Interviewer: The target is a probable chorismate pyruvate-lyase from Alcaligenaceae: MTDTHLAQNSWRSEVEPSFSEVEKYWLTRPGALTSGLRQVGDFSIEVLNEYIAYVKEDEASELNLKLNDIVWVREIVMSINAQQAVYARSLTSLEASKTIWKGIRALNTRPLADILYNDPAISRSRFETTKLTPPLSLSQSLRHYLKLPQGEFLARRSTFFQNDMGLMVNEVFLPGFWQALAKHAKTQQINF

The starting binder is a nanobody: QLQLVESGGGLVQAGGSLRLSCTASGSTFAMGWFRQGPGKEREFVASIDILVAKTYYVDSVKGRFTISRDNAKNTLYLQMNSLKSEDTAVYYCAAKETVNGKSKKHWGKGTRVTVSS

Predicted starting complex, target first:
């Protein structure tokens, strides 16, 4: 695929062939990411912020929104063994946050999965993935909250739909995630 | 409770092939296959550490058996080629999950493979 506008939108609908099998697995694993994170180690959530904002240019199309539409945003960091592992940014239109997706406003430290996977009327888009770099809005949002080394982070996003109202979930794999995975791999018995 | 359902066993001629399947009802961090031949102890055959996408095999099956997984279907496979009479066994799917920070191991009921000459 050739994209003449790479600098403005680097989200891809197919996983890059250069990603390792471990990276491909985590970027595209089905179901709730939290269920996988709990398999790696002790899991916890911290809410960074919840607020109203204008939708960003690189988020609007997937939500069926236009520039300057208003969204409700929830940002969290998920930790494994008390180390920051995954940053998540979830957003939906302000209207949907008060109606179809109102559960997002009441989660506090509960995972978003608690409201997503019990309703057969909810569908999920395919994952898009990226090596997260500026000027993607997700990169700017992430670095507002977290002190991170220079470099790229792998990220995925998908949008859940109910009654044509989207809830986008962005997940960024931080250095602490890969460190926790490496620790897990060192402790695994080859034959069970 | 995590459930594991095996299928794909049967009778096959030596030199033939079979593919075993095992579907898990929930998230796991590792899955694998064990087998128990007549009058023998259960032995390890192959496994995958799902979280890091790493596979392991007992030496006697390397090059003949391939373990793989369909992540969307939560299903583990064992492709068994160039089967020998010594491969005759009940094959058990196994899985590990983390529950409240601790590893918990689960077994399927098994599926029988008979290799005839």

Where does it sit?

Designer: All structures and binding effects here are computed predictions, not measurements. Numbering runs sequentially along each chain, without an antibody scheme. The site spans the target's helical residues E21, V22, Y25 and W26, the stretch from S35 to D42, a helix bearing L181, H184 and A185, and the tail from Q188 to F192. The starting nanobody is our first reference.

Interviewer: Binder V52 rests against target L181 and A185, while S103 has no steady contact. Does V52->A/S103->T lose affinity?

Designer: Yes, predicted affinity falls sharply, so the reference stays. No reliable pose emerges. Alanine may be too short to cover that patch of helix, though the two edits cannot be separated.

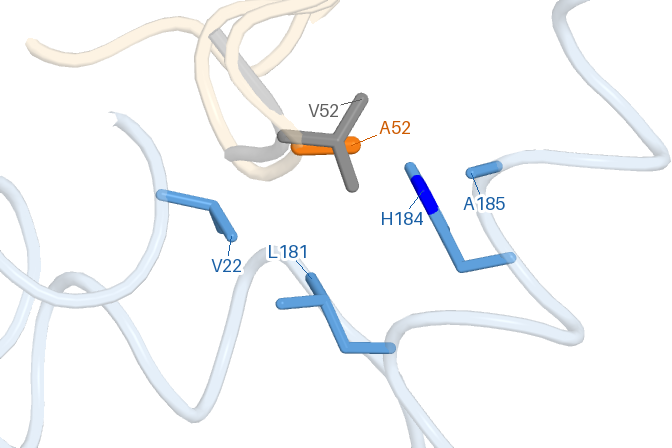
Binder edit V52->A, with the old side chain gray, the new one orange, and target V22, L181, H184 and A185 blue. The close-ups each come from a single predicted structure, whose polar contacts are dashed; the discussion ignores those that don't recur across predictions.

Interviewer: Binder A53 touches target E21 and V22. Which binds more strongly, A53->G or the reference?

Designer: Neither; they look equivalent in the prediction, and alanine stays. Glycine only grazes target Y25, while contacts elsewhere come and go, suggesting that alanine's methyl group contributes little overall.

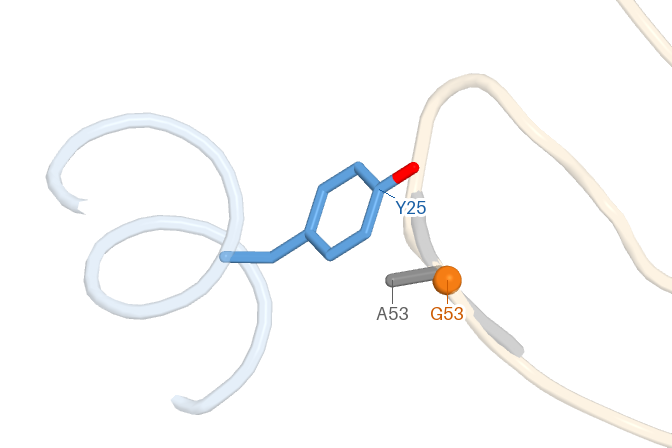
Binder edit A53->G near target Y25, with the old binder laid onto the new pose.

Interviewer: Binder A30 lies against target F192, and A53 against E21 and V22. How would binding shift with A30->Q/A53->V?

Designer: It is predicted to strengthen, and this becomes the reference. Glutamine hydrogen-bonds to target Q188, and valine reaches target Y25 as well as E21 and V22. Either the longer polar reach or the extra nonpolar surface could explain the gain.

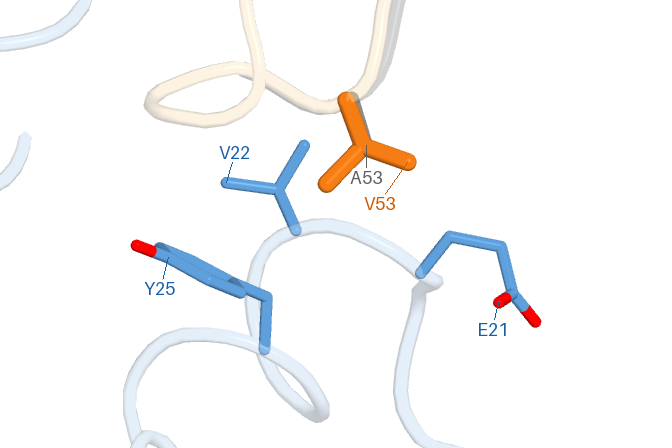
Binder edit A53->V with target E21, V22 and Y25.

Interviewer: In this reference, neither binder Y56 nor S103 touches the target steadily. Does Y56->V/S103->I improve binding?

Designer: Yes, predicted binding improves, and both edits carry forward. Valine settles against target I190, while isoleucine finds no steady partner. Binder Q30 also gains a hydrogen bond to the backbone of target Q189. A snug fit between valine and the nonpolar I190 is a plausible cause, though not an isolated one.

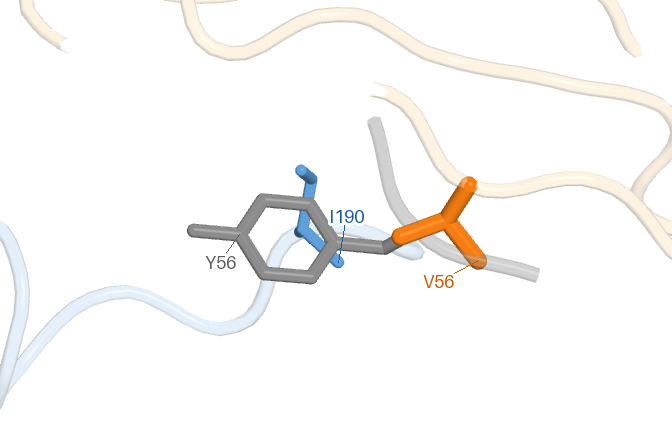
Binder edit Y56->V with target I190.

Interviewer: Binder L51 nestles among target W26, Q39, V40 and H184, its backbone hydrogen-bonded to W26. Binder V53 now touches target E21 and Y25. Does L51->S/V53->L lose affinity?

Designer: Yes, the predicted loss is large. Serine keeps the backbone bond but lies only against target Y25 and W26, while the new leucine meets E21 and V22. Small, polar serine probably leaves the pocket underfilled, although position 53 may share the blame.

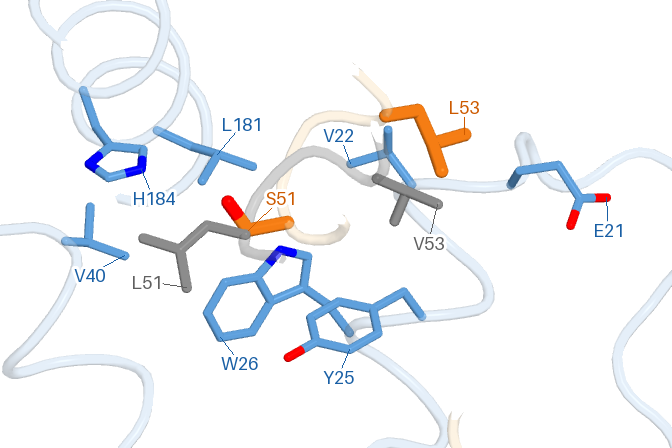
Binder edits L51->S/V53->L with target E21, V22, Y25, W26, V40, L181 and H184.

Interviewer: Take binder L51 in that same pocket. How does L51->W rank against the reference?

Designer: The reference is predicted to bind far more strongly. The design has no dependable pose to read contacts from, but tryptophan's rigid double ring is probably too bulky for the space leucine occupies.

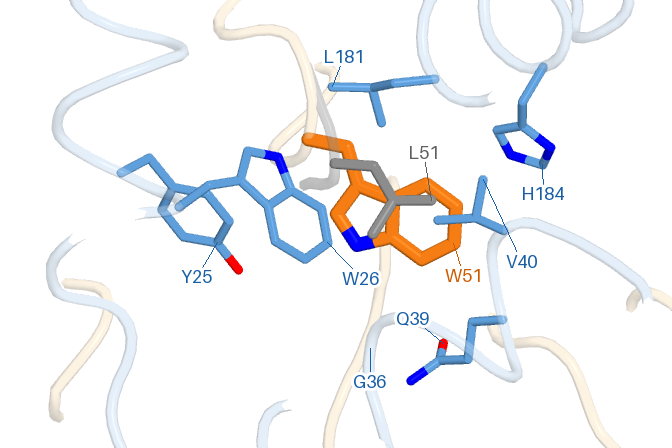
Binder edit L51->W with target residues including W26, Q39, V40 and H184.

Interviewer: Binder M31 brushes target F192, and V56 rests on I190. How would binding shift with M31->W/V56->Y?

Designer: It is expected to weaken greatly. Tryptophan makes no steady contact, tyrosine still meets target I190, and binder S27 loses its hydrogen bond to target S35. Those changes hardly explain so large a drop. Tryptophan might disturb the binder's own packing, and restoring tyrosine might undo an earlier gain.

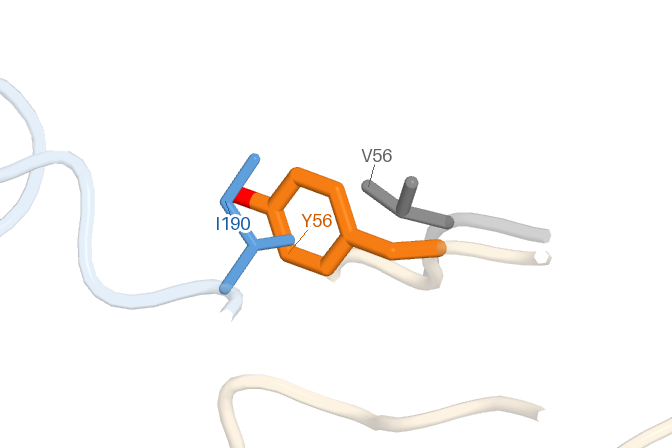
Binder edit V56->Y with target I190.

Interviewer: Binder Q30 hydrogen-bonds to the target backbone at Q189 and I190 and touches I190 and F192. With binder L51 in its pocket, does Q30->V/L51->M improve binding?

Designer: No, predicted binding worsens. Valine only skims target Q189 and F192, and methionine keeps leucine's partners except target V40. Valine's side chain cannot hydrogen-bond, which may loosen the tail, but methionine could also fit less well.

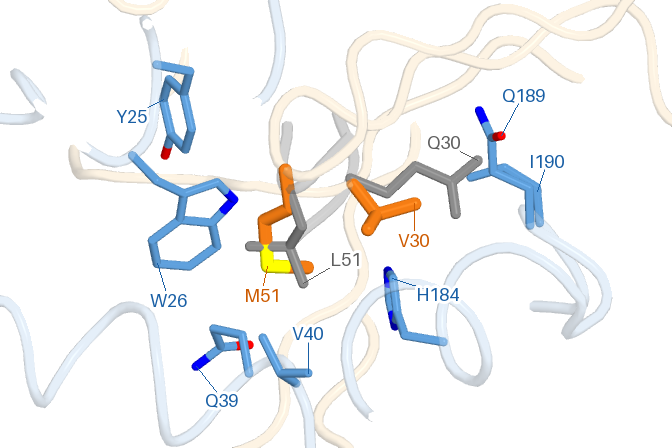
Binder edits Q30->V/L51->M with target residues including W26, V40, Q189 and I190.

Interviewer: Binder A95 and G101 make only glancing contact, with target F192 and D42 respectively. Does A95->F/G101->H lose affinity?

Designer: Yes, computed affinity drops. Histidine lies against target D42 and hydrogen-bonds to it, but phenylalanine has no steady partner. Binder S27 and Q30 lose their bonds to target S35 and Q189. The added bulk may shift the interface, costing more than the new contacts return.

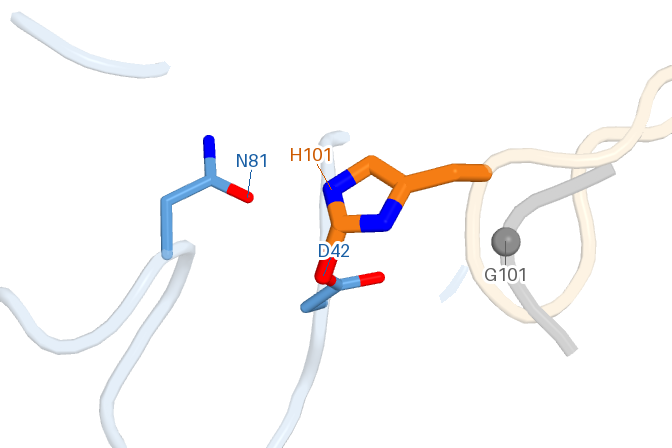
Binder edit G101->H with target D42 and N81.

Interviewer: Binder G101, then, still just grazes target D42. Which binds more strongly, G101->P or the reference?

Designer: They are predicted to be about level, so glycine stays. Proline has no steady contact, although neighbouring binder N100 gains a hydrogen bond to target D42. The loop seems to tolerate stiffening without benefiting from it.

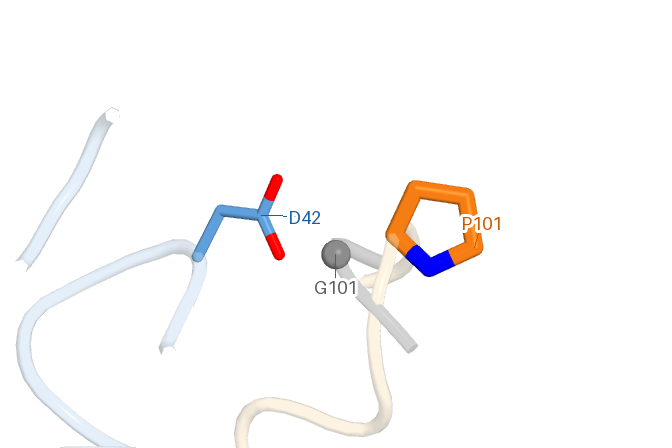
Binder edit G101->P with target D42.

Interviewer: Binder K96 hydrogen-bonds to target Q189's backbone and lies along F192, while binder L51 fills the pocket by target W26. How would binding shift with L51->Y/K96->F?

Designer: Modelled binding weakens severely, and no trustworthy pose remains. Tyrosine may crowd the pocket, as tryptophan seemed to, and phenylalanine cannot supply lysine's side-chain hydrogen bond. Either could be responsible.

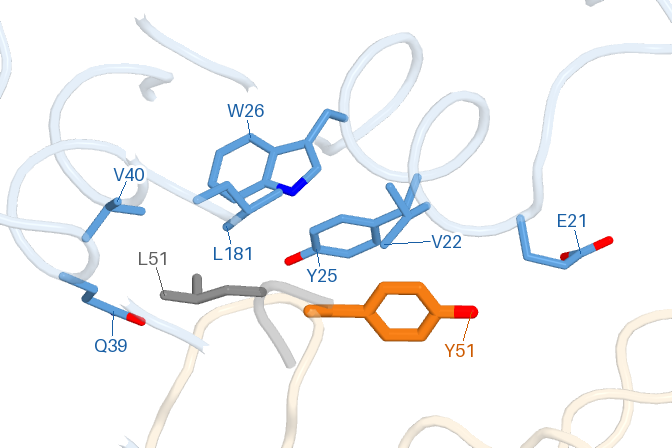
Binder edit L51->Y with target residues including Y25, W26, Q39 and V40.

Interviewer: Binder T28 skims target Q39, and D49 both touches and hydrogen-bonds to target H184. Does T28->P/D49->H improve binding?

Designer: No, the prediction is roughly neutral, and neither edit is kept. Proline still skims Q39 and histidine keeps a bond to H184, though binder L51 loses touch with that residue. Hydrogen bonding may matter more at position 49 than negative charge.

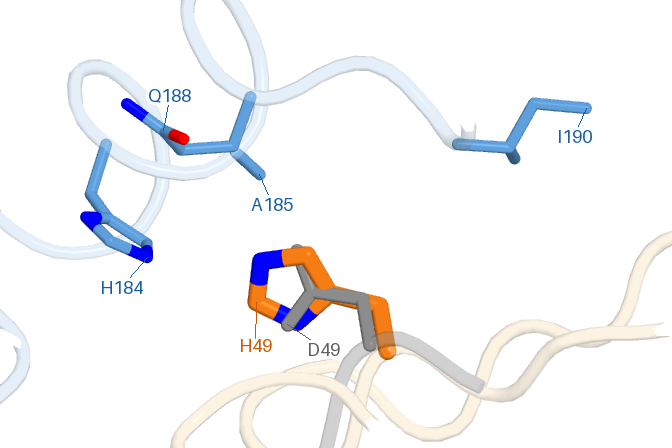
Binder edit D49->H with target H184, A185, Q188 and I190.

Interviewer: Binder F29 leans on target H184, and A95 brushes target F192. Does F29->Q/A95->W lose affinity?

Designer: Yes, a large loss is predicted. Glutamine sits against target Q39 instead, and tryptophan still hardly reaches F192. Binder T98 loses its hold on Q39, and L51 slips from target V40. Removing the aromatic ring, crowding position 95, or both may unsettle the site.

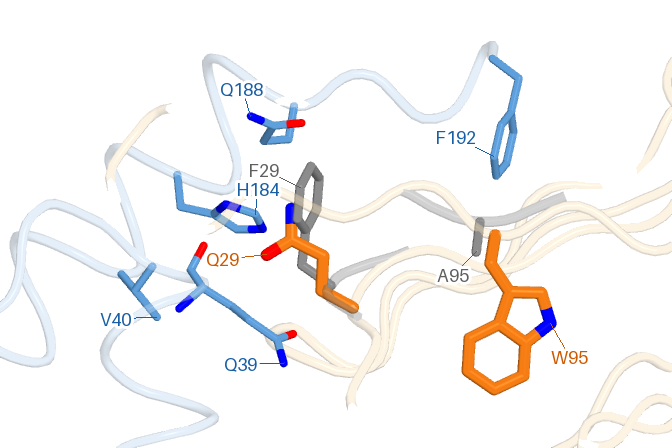
Binder edits F29->Q/A95->W with target Q39, V40, H184, Q188 and F192.

Interviewer: Binder T98 touches target Q39 and hydrogen-bonds to it through its own backbone. How does T98->R rank against the reference?

Designer: It appears stronger in the prediction and becomes the reference. Arginine keeps those contacts, adds a hydrogen bond to Q39's backbone, and reaches target G41. Binder S27 also comes against Q39. A long, positively charged donor likely suits the exposed carbonyls where this target helix ends.

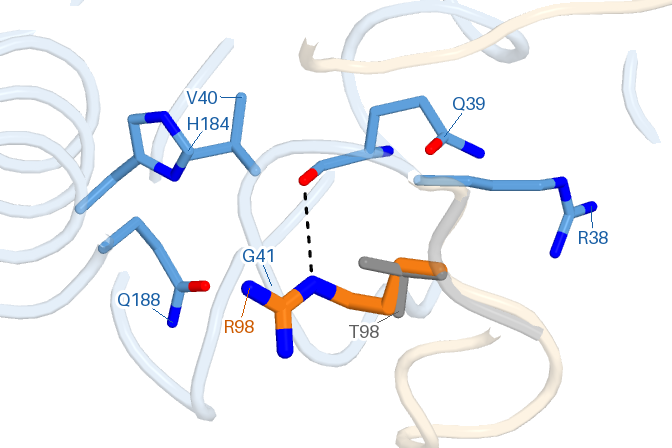
Binder edit T98->R with target residues including R38, Q39, V40 and G41.

Interviewer: Binder M31 has only slight contact with target F192. How would binding shift with M31->I?

Designer: It is not expected to shift, so methionine stays. Isoleucine makes no steady contact, and binder S47 no longer presses against target I190. Methionine's light touch appears dispensable when the replacement is nonpolar and similar in size.

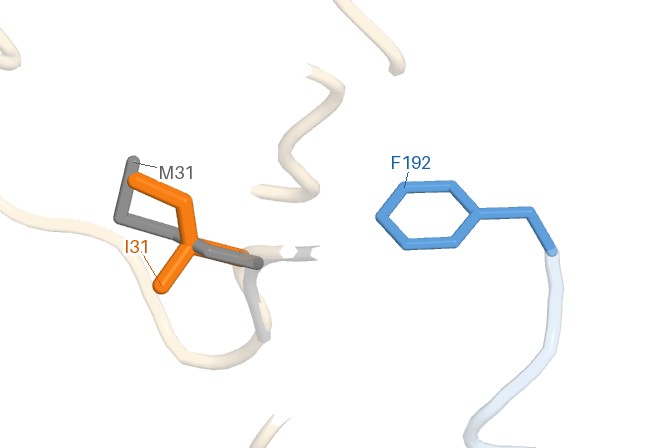
Binder edit M31->I with target F192.

Interviewer: Binder V53 meets target E21 and Y25, while R98 holds target Q39 and G41. Does V53->Y/R98->K improve binding?

Designer: No, it makes predicted binding worse. Tyrosine keeps E21 but loses Y25. Lysine hydrogen-bonds to the target backbone at Q39 and V40 but leaves G41. With the charge preserved, poorer packing at either position is a likely explanation.

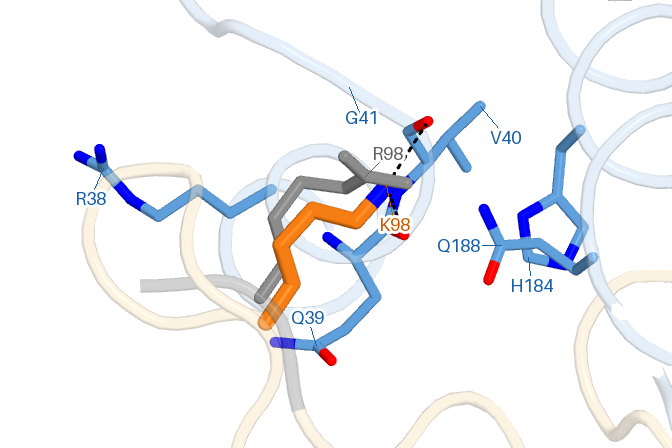
Binder edit R98->K with target residues including R38, Q39, V40 and G41.

Interviewer: Binder I50 rests on target Y25, and K96 links target Q189's backbone with F192. Does I50->Y/K96->L lose affinity?

Designer: Yes, modelled affinity is lower. Tyrosine scarcely meets Y25, and leucine keeps F192 but cannot bond to Q189. Binder F44 loses contact with target N191, and S47 its bond to target I190. The tail may need polar anchoring as well as nonpolar cover, though the loss at Y25 could also matter.

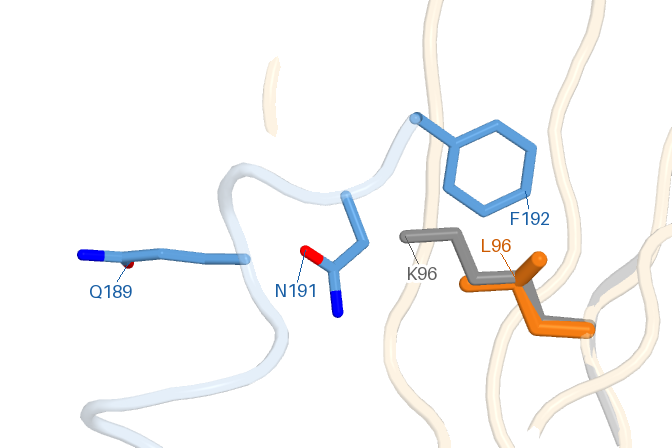
Binder edit K96->L with target Q189, N191 and F192.

Interviewer: Which design comes out best overall?

Designer: The one carrying A30->Q/A53->V/Y56->V/T98->R/S103->I. It has a confidently modelled interface and is predicted to bind far better than the start. Its sequence is: QLQLVESGGGLVQAGGSLRLSCTASGSTFQMGWFRQGPGKEREFVASIDILVVKTVYVDSVKGRFTISRDNAKNTLYLQMNSLKSEDTAVYYCAAKERVNGKIKKHWGKGTRVTVSS

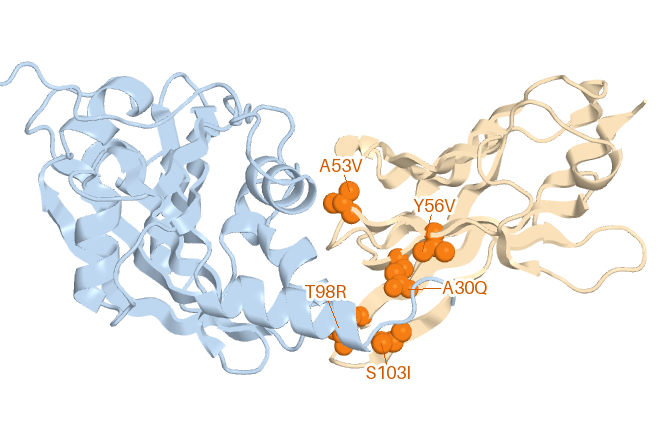
The final complex, with the target pale blue, the binder pale orange, and side chains that differ from the start as orange spheres.

Interviewer: What does this target want from a binder?

Designer: The predictions favor moderately sized aliphatic side chains against its helices. Binder L51 fits among target W26, Q39, V40 and H184, flanked by binder I50, V52 and V53, with aromatic F29 on target H184. Every design replacing L51 fares worse, although only tryptophan is tested alone.

They also favor hydrogen-bond donors that reach exposed target backbone: binder Q30 and K96 at target Q189, and binder R98 at target Q39, the only gain traced to a single edit. Nonpolar cover completes the hold on the tail, with binder V56 on target I190 and binder F34 and A94 on target F192. Binder I103 comes along without a clear interface role.

The predictions argue against large rings at binder position 51. Less certainly, since the edits come paired, they disfavor shrinking 51 or 52, placing big aromatics at 31 or 95, losing the ring at 29, and removing the donors at 30 or 96. An added contact seems most useful when the surrounding ones survive.